Researcher: The target is a MIP18 family-like domain-containing protein, possibly just one domain of it. The site is a strand and its neighbouring helices and loops, and the binder is a nanobody.

Target sequence: MKFTDDQIADIGEEIINVLKTVYDPEIPVDIYELGLVYDVQISDDADVKIIMTLTTPNCPVAETLPQEVKDKVAEVENVKSVDLELTFEPSWNKDMMSEEAKFELGML

Starting nanobody: QLQLVESGGGLVQAGGSMRLSCAASRNVEEAEVGWHRQAPGKQRELVAKITGKVLVLRDSVKGRFTISRDNTKNTVYLQMNSLKVEDTAVYYCAARFIGLPEEYWGQGTQVTVSS

Structure prediction before any mutation:
Amino acid sequence: MKFTDDQIADIGEEIINVLKTVYDPEIPVDIYELGLVYDVQISDDADVKIIMTLTTPNCPVAETLPQEVKDKVAEVENVKSVDLELTFEPSWNKDMMSEEAKFELGML
Amino acid sequence: QLQLVESGGGLVQAGGSMRLSCAASRNVEEAEVGWHRQAPGKQRELVAKITGKVLVLRDSVKGRFTISRDNTKNTVYLQMNSLKVEDTAVYYCAARFIGLPEEYWGQGTQVTVSS
């Protein structure tokens, strides 16, 4: 089923809201504001691909956090499928945090 | 004065690659920026859009086209791979900026894919 451009935008906004409910276990900031989400790709049929990273490649949650993200995004209304790609190109660094997150952590 | 300038179009053989650039006179980090195309006798269609971290790609180009942003150059790119004759069109960059109600359009760049 093909969605309109406005419907896809609404789905994208809801996905972002869901990502803001997922937290990094070591840094008290959600993964979206932390800059761990590189891309959210949405097709006309609402197939979703999430490209994300972790604060380090050796992060102890490397097996569980990506699955939590995938599961929560799959619950968003109208999402047809979720594929998740974990990447470290580029590697995460603290400058990738939003200005709000930097302010909350006392970095500004 | 807000301006969008497309570049990178031209003639390419089927199966080839091309990158279009949309340079803005304003920061694009939080802007909604899209690439549209219009083939002769067809309606203009959205091909790809980037808003923050959200990327939207038309099914017909999924897997072949990629949209990205370079905030240091205020530029949004459309990388087009595995080009087909059906991709022949004038490609337009369009953007809506935070705090401004209007959608701004570039003048377009021709992409021609020959068999």

Numbering runs sequentially along each chain, without an antibody scheme. How do the two meet?

Modeller: Everything said here about structures and binding comes from computed predictions, not measurements. The nanobody's CDR2 lies along the target strand, with backbone hydrogen bonds from Lys53 to target Val40, Leu55 to target Val40 and Ile42, and Leu57 to target Ile42. Binder Lys53 also rests against target Tyr32, Val54 against target Ile16 and Ile42, Leu55 against target Asp39 and Gln41, and Val56 against target Ile8.

Further along, salt bridges join binder Arg58 to target Asp5 and Asp44, and the framework residues Asp59 and Lys62 to target Lys2 and Asp47, respectively.

Researcher: Every change is in the nanobody, and each mutant is compared with the parent sequence, the best design so far. Is Leu55 to Met predicted to strengthen or weaken binding?

Modeller: It is predicted to weaken it. Leucine lies across target Asp39 and Gln41, whereas the mutant has no reliable placement. Methionine is also hydrophobic, but unbranched and more flexible, so it may cover that surface less snugly.

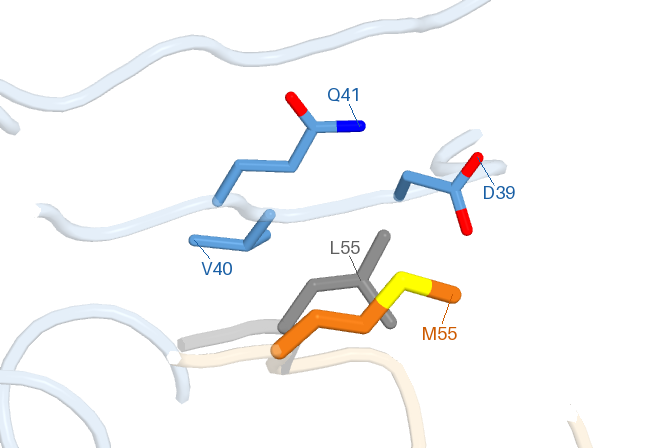
Leu55 to Met is shown with the old side chain gray, the new one orange, and target Asp39, Val40 and Gln41 blue. Dashes in these pictures mark polar contacts in a single prediction; a bond that most other predictions lack is treated as absent in the text.

Researcher: Tell me whether Leu55 to Tyr with Leu57 to Lys improves affinity.

Modeller: No, predicted affinity drops sharply. Both leucines pair with the target strand through their backbones. With a bulky ring at one position and a charge at the other, no dependable complex emerges, and this mutant cannot separate their effects.

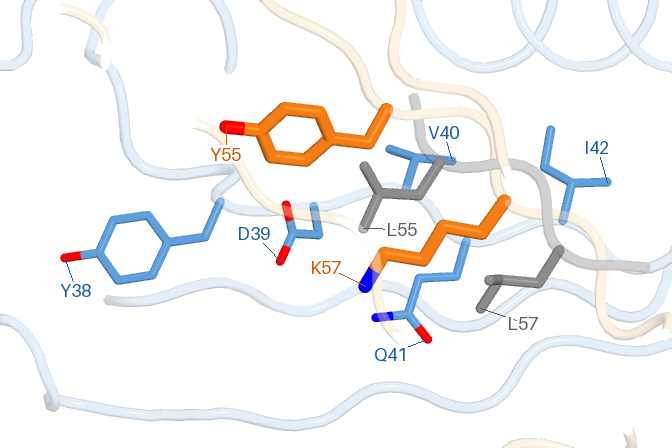
Leu55 to Tyr and Leu57 to Lys are overlaid on the parent's pose beside target Tyr38 through Ile42.

Researcher: Does Lys53 to Trp weaken or strengthen binding?

Modeller: It greatly weakens modelled binding. The slender lysine lies against target Tyr32. A rigid double ring may be hard to accommodate there, though the mutant's position is too uncertain to show that.

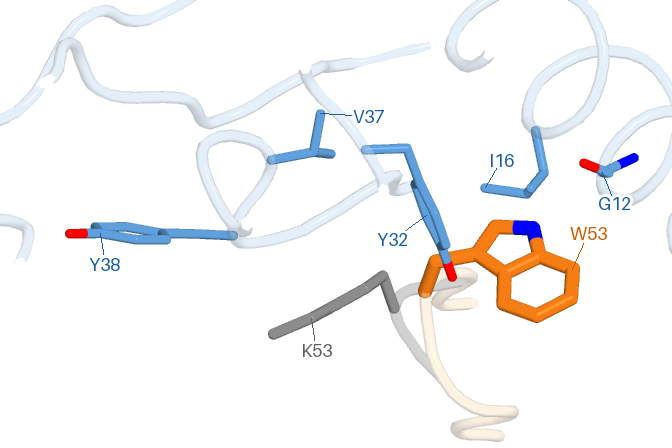
Lys53 to Trp is overlaid on the parent's pose near target Ile16, Tyr32 and Tyr38.

Researcher: Judge Lys53 to Phe with Val54 to Tyr: does binding drop?

Modeller: Yes, predicted binding drops steeply. Aromatic rings replace both the lysine beside target Tyr32 and the small valine touching target Ile16 and Ile42. Crowding is plausible, but there is no trustworthy structure to confirm it.

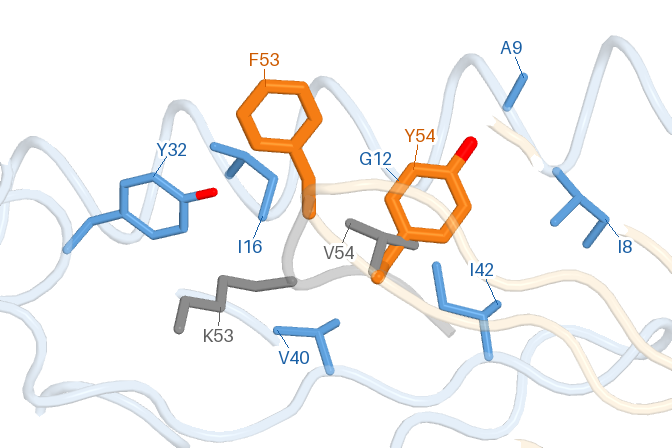
Lys53 to Phe and Val54 to Tyr appear with target Ile16, Tyr32, Val40 and Ile42.

Researcher: Sum up the binding consequence of Lys53 to Met.

Modeller: A large predicted decline. Methionine keeps much of lysine's reach but lacks its charge, and whether it still meets target Tyr32 is unresolved. Lysine forms no salt bridge here, so the contacts do not explain the loss.

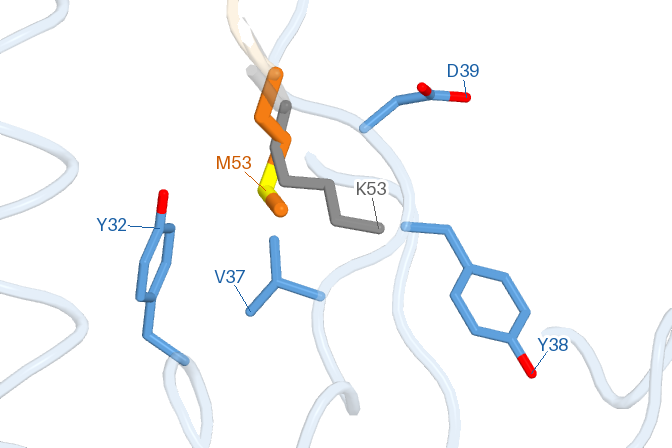
Lys53 to Met appears beside target Tyr32, Val37, Tyr38 and Asp39.

Researcher: Is Val56 to Ile with Leu57 to Asn predicted to strengthen or weaken binding?

Modeller: It is predicted to weaken it greatly, leaving no clear binding arrangement. Isoleucine adds bulk where valine touches target Ile8, while asparagine is less suited to strand geometry where leucine pairs with target Ile42. Either change, or both, could be responsible.

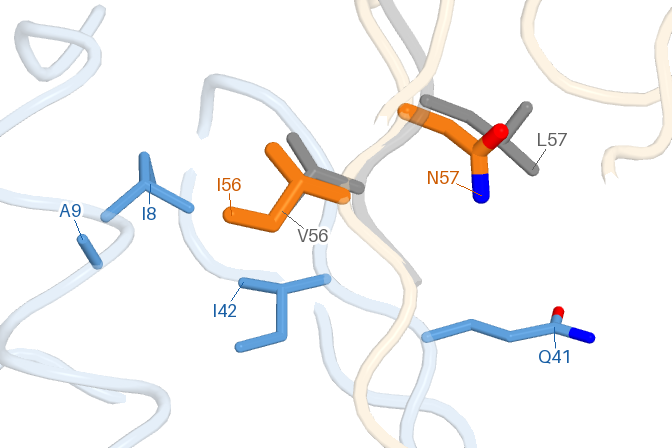
Val56 to Ile and Leu57 to Asn are overlaid on the parent's pose near target Ile8 and Ile42.

Researcher: Does Leu57 to Trp improve affinity?

Modeller: No, computed affinity drops. Leucine's contact is a backbone hydrogen bond to target Ile42, which tryptophan could in principle keep. The mutant cannot be placed with confidence, so the cause remains open.

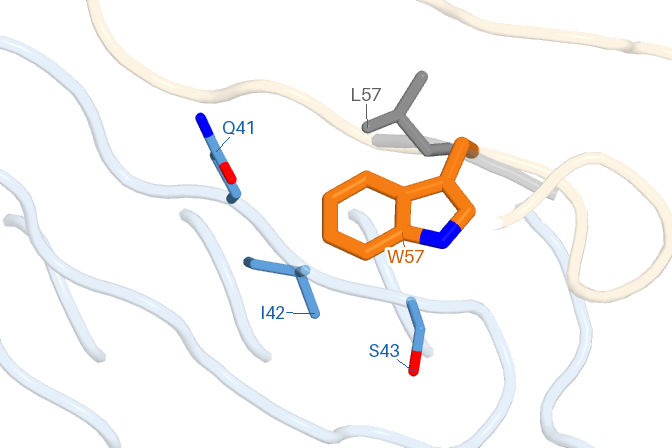
Leu57 to Trp appears with target Gln41, Ile42 and Ser43.

Researcher: Does Lys53 to His weaken or strengthen binding?

Modeller: It weakens predicted binding, though less than tryptophan or methionine does. Histidine's short, rigid ring may not reproduce the way lysine lies along target Tyr32, but its own contacts are uncertain.

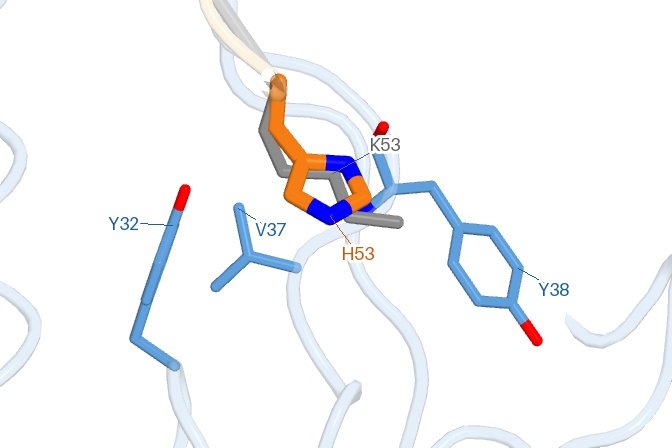
Lys53 to His is drawn beside target Tyr32, Val37 and Tyr38.

Researcher: Judge Lys53 to Asn: does binding drop?

Modeller: Yes, it is expected to drop a long way, and the nanobody has no settled position. Asparagine is short and polar, so it probably offers target Tyr32 less packing surface than lysine's hydrocarbon stem.

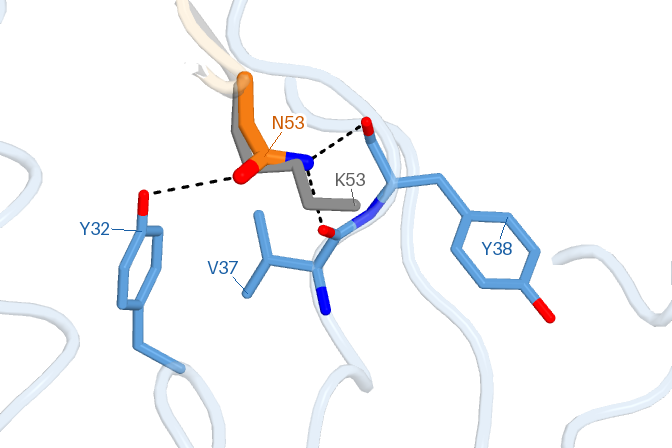
Lys53 to Asn is shown near target Tyr32, Val37 and Tyr38.

Researcher: Briefly, what is the consequence of Leu55 to Tyr alone?

Modeller: A steep decline in modelled binding, so tyrosine is harmful even without the change at binder position 57. Its broad ring may fit over target Asp39 and Gln41 less well than leucine, although no credible arrangement shows how.

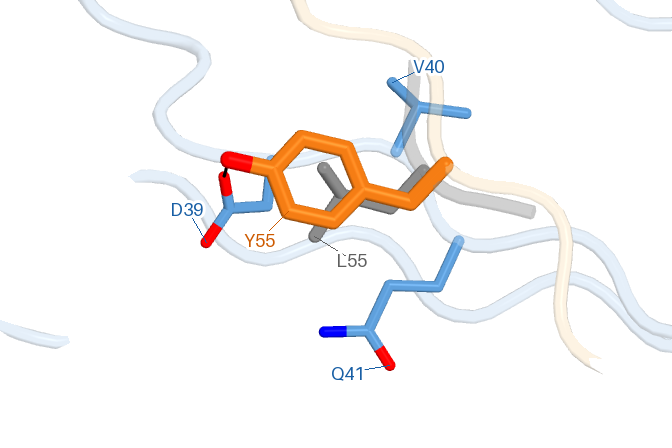
Leu55 to Tyr appears with target Asp39, Val40 and Gln41.

Researcher: Is Leu57 to Pro predicted to strengthen or weaken binding?

Modeller: It is predicted to weaken it severely. Proline lacks the backbone amide hydrogen and restricts the chain's shape, which could disrupt the pairing leucine makes with target Ile42. That is chemical inference, since the mutant's placement is unreliable.

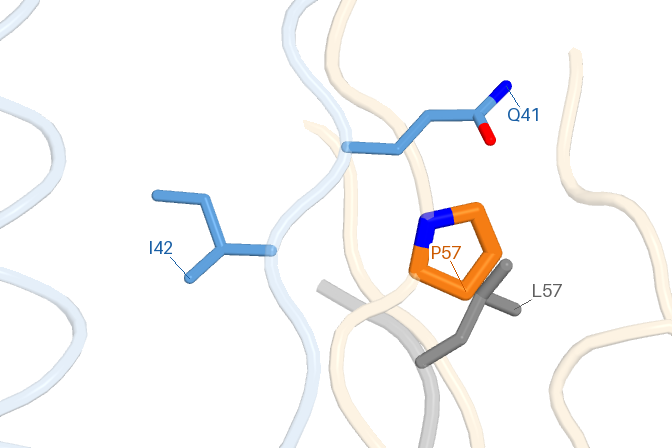
Leu57 to Pro is overlaid on the parent's pose beside target Gln41 and Ile42.

Researcher: Tell me whether Val54 to Ser improves affinity.

Modeller: No, predicted affinity falls heavily. Valine meets a hydrophobic patch formed by target Ile16 and Ile42, between helix and strand. Serine's contacts are unresolved, but a small polar side chain would probably leave that patch poorly covered.

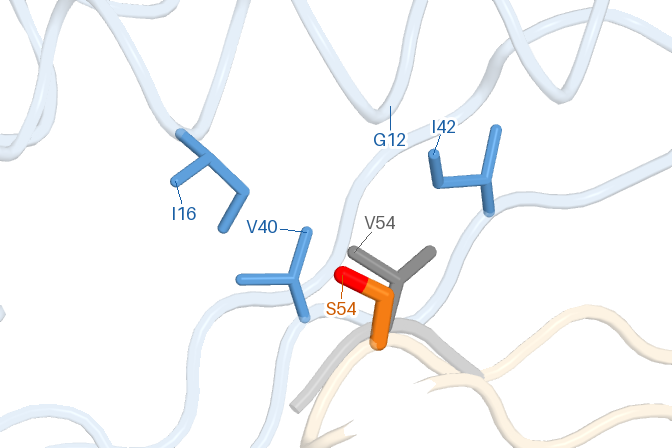
Val54 to Ser is overlaid on the parent's pose near target Gly12, Ile16, Val40 and Ile42.

Researcher: Does Lys53 to Phe alone weaken or strengthen binding?

Modeller: It greatly weakens computed binding, even with binder Val54 intact. One might expect a ring to stack on target Tyr32 in place of lysine, but no convincing complex supports that. Its flat, rigid shape may be the difficulty.

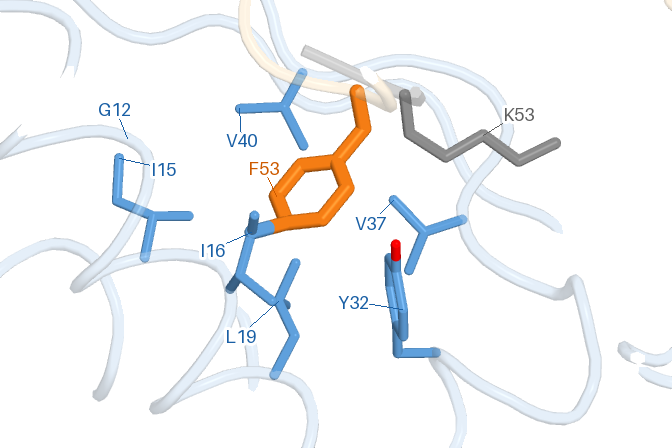
Lys53 to Phe appears among target Ile16, Leu19, Tyr32, Val37 and Val40.

Researcher: Judge Lys53 to Arg: does binding drop?

Modeller: No, predicted binding climbs. Arginine keeps the backbone bond to target Val40 and the contact with target Tyr32. It adds packing against target Tyr38, plus hydrogen bonds to the target's Tyr32 side chain and the backbone of its Tyr32 and Val37.

The charge is unchanged, so the gain probably reflects the guanidinium group's wider surface and extra hydrogen bond donors. Arg53 enters the parent sequence.

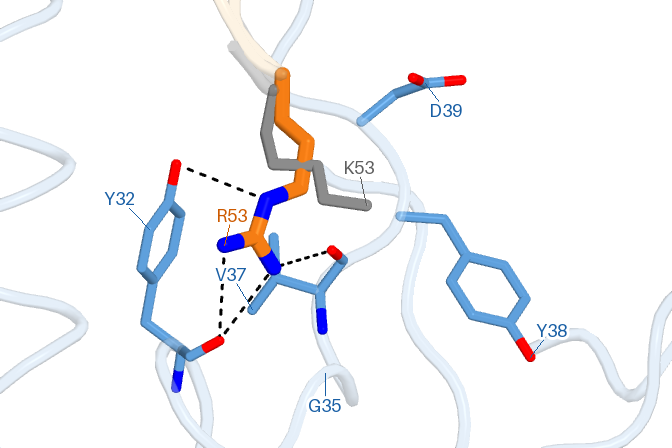
Lys53 to Arg is shown with target Tyr32, Val37 and Tyr38.

Researcher: On that parent, describe the consequence of Leu55 to Phe.

Modeller: A large predicted decline, with no well-defined replacement for leucine's packing on target Asp39 and Gln41. Phenylalanine lacks tyrosine's hydroxyl yet also fares badly, suggesting that the ring itself is unsuitable here.

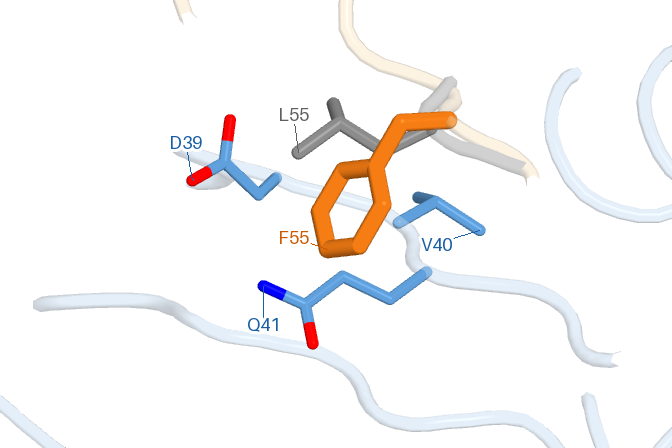
Leu55 to Phe is overlaid on the parent's pose beside target Asp39, Val40 and Gln41.

Researcher: Is Leu55 to Asn predicted to strengthen or weaken binding?

Modeller: It is predicted to weaken it greatly, and the binding geometry becomes uncertain. Target Asp39 and Gln41 might look like partners for an amide, but polar residues also have carbon stems. Leucine probably covers those better, while being more comfortable in a strand.

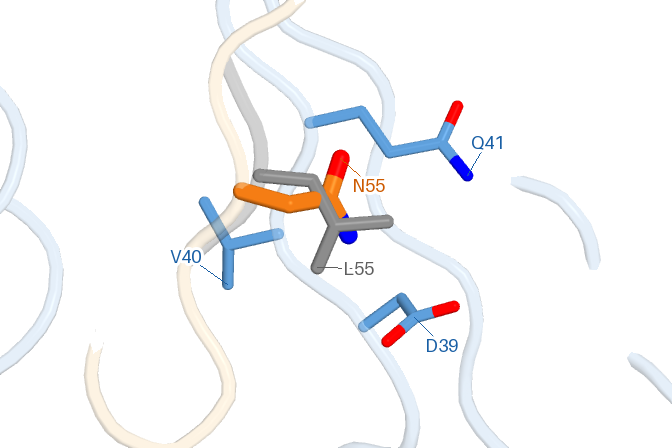
Leu55 to Asn is drawn with target Asp39, Val40 and Gln41.

Researcher: Does Val54 to Ile together with Leu55 to Ile improve affinity?

Modeller: Yes, modelled affinity improves. Binder Ile54 still touches target Ile16, but exchanges target Ile42 for Gly12 and Val40. Its extra carbon may fill space beside the glycine, which has no side chain. Binder Ile55 keeps leucine's packing and backbone bonds, and its branching next to the backbone generally favors strands.

Binder Asp59 also regains a hydrogen bond to the backbone of target Asp44, seen in the starting design. Neither change can take sole credit, and both join Arg53 in the parent sequence.

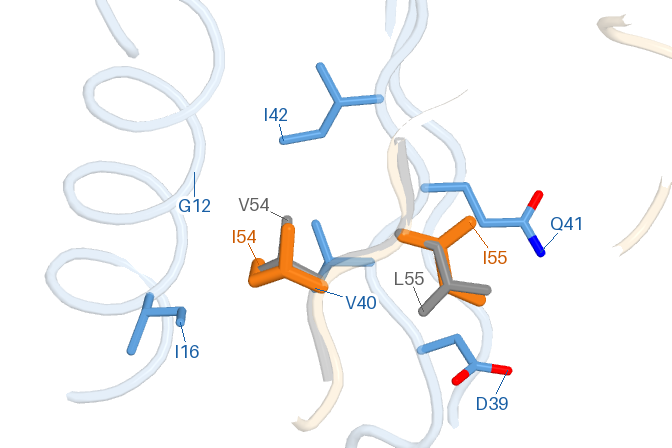
Val54 to Ile and Leu55 to Ile appear with target Gly12, Ile16 and Asp39 through Ile42.

Researcher: Does Arg53 to Ile weaken or strengthen binding?

Modeller: It strengthens predicted binding. Arginine's side-chain hydrogen bonds disappear, but isoleucine retains the packing against target Tyr32 and Tyr38 and extends it to target Val37 and Val40. The backbone bond to target Val40 remains.

Positive charge is therefore dispensable in this background, and compact hydrophobic packing seems to outweigh the lost bonds. Methionine and the aromatics suggest that hydrophobicity alone is insufficient, although those mutants lack the neighbouring isoleucines. Ile53 is carried forward.

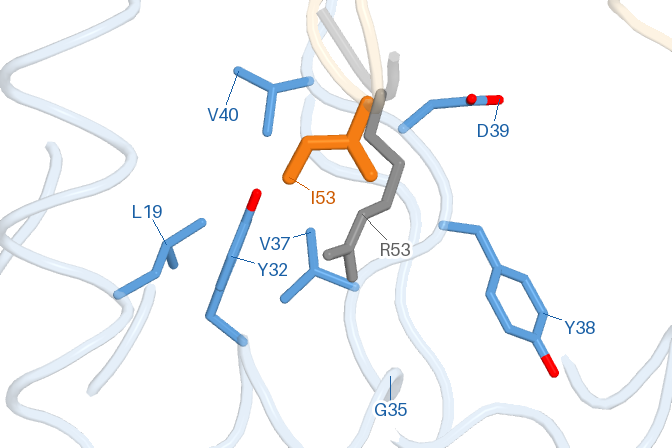
Arg53 to Ile is shown among target Tyr32, Val37, Tyr38 and Val40.

Researcher: Judge Ile55 to Val: does binding drop?

Modeller: Yes, computed binding drops. Valine preserves the backbone bonds to target Val40 and Ile42 and still touches target Gln41, but loses target Asp39. It has the same strand-favoring branch, so the missing carbon's reach probably matters. The parent sequence keeps Ile55.

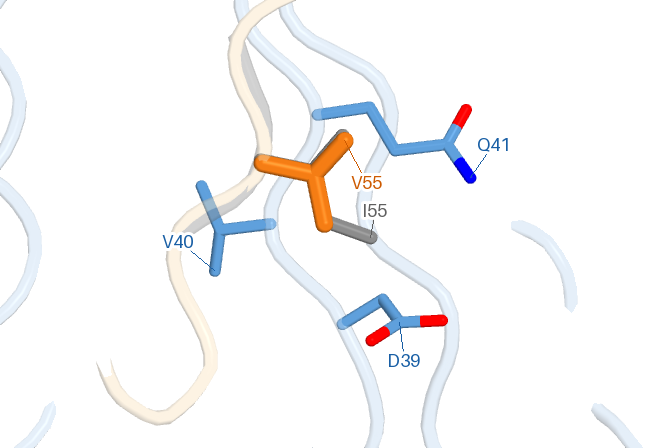
Ile55 to Val appears beside target Asp39, Val40 and Gln41.

Researcher: Which design ranks best overall?

Modeller: The one carrying Ile53, Ile54 and Ile55. Its predicted binding is far better than that of the starting nanobody, and its interface is modelled with confidence.

Its sequence is: QLQLVESGGGLVQAGGSMRLSCAASRNVEEAEVGWHRQAPGKQRELVAKITGIIIVLRDSVKGRFTISRDNTKNTVYLQMNSLKVEDTAVYYCAARFIGLPEEYWGQGTQVTVSS

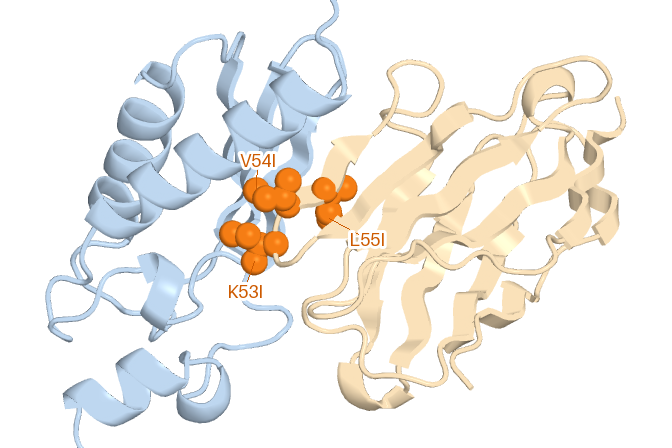
The whole final complex shows the target in pale blue and the binder in pale orange, with side chains that differ from the start as orange spheres.

Researcher: What does this target want from a binder?

Modeller: The predictions favor a CDR2 strand whose backbone at positions 53, 55 and 57 pairs with target Val40 and Ile42, and whose side chains are branched and hydrophobic. At binder position 53, isoleucine does best against the target's Tyr32, Val37, Tyr38 and Val40, with arginine a hydrogen-bonding alternative. Isoleucines at 54 and 55 are favored as a pair, the first reaching target Gly12 and Ile16, the second spanning target Asp39 and Gln41.

The best design also keeps binder Val56 against target Ile8, along with binder Leu57. Its Arg58, Asp59 and Lys62 supply salt bridges, though no mutant tests their contribution.

On the binder, the predictions disfavor aromatic rings, methionine and asparagine at 53 and 55, serine at 54, shortening 55 to valine, and tryptophan or proline at 57.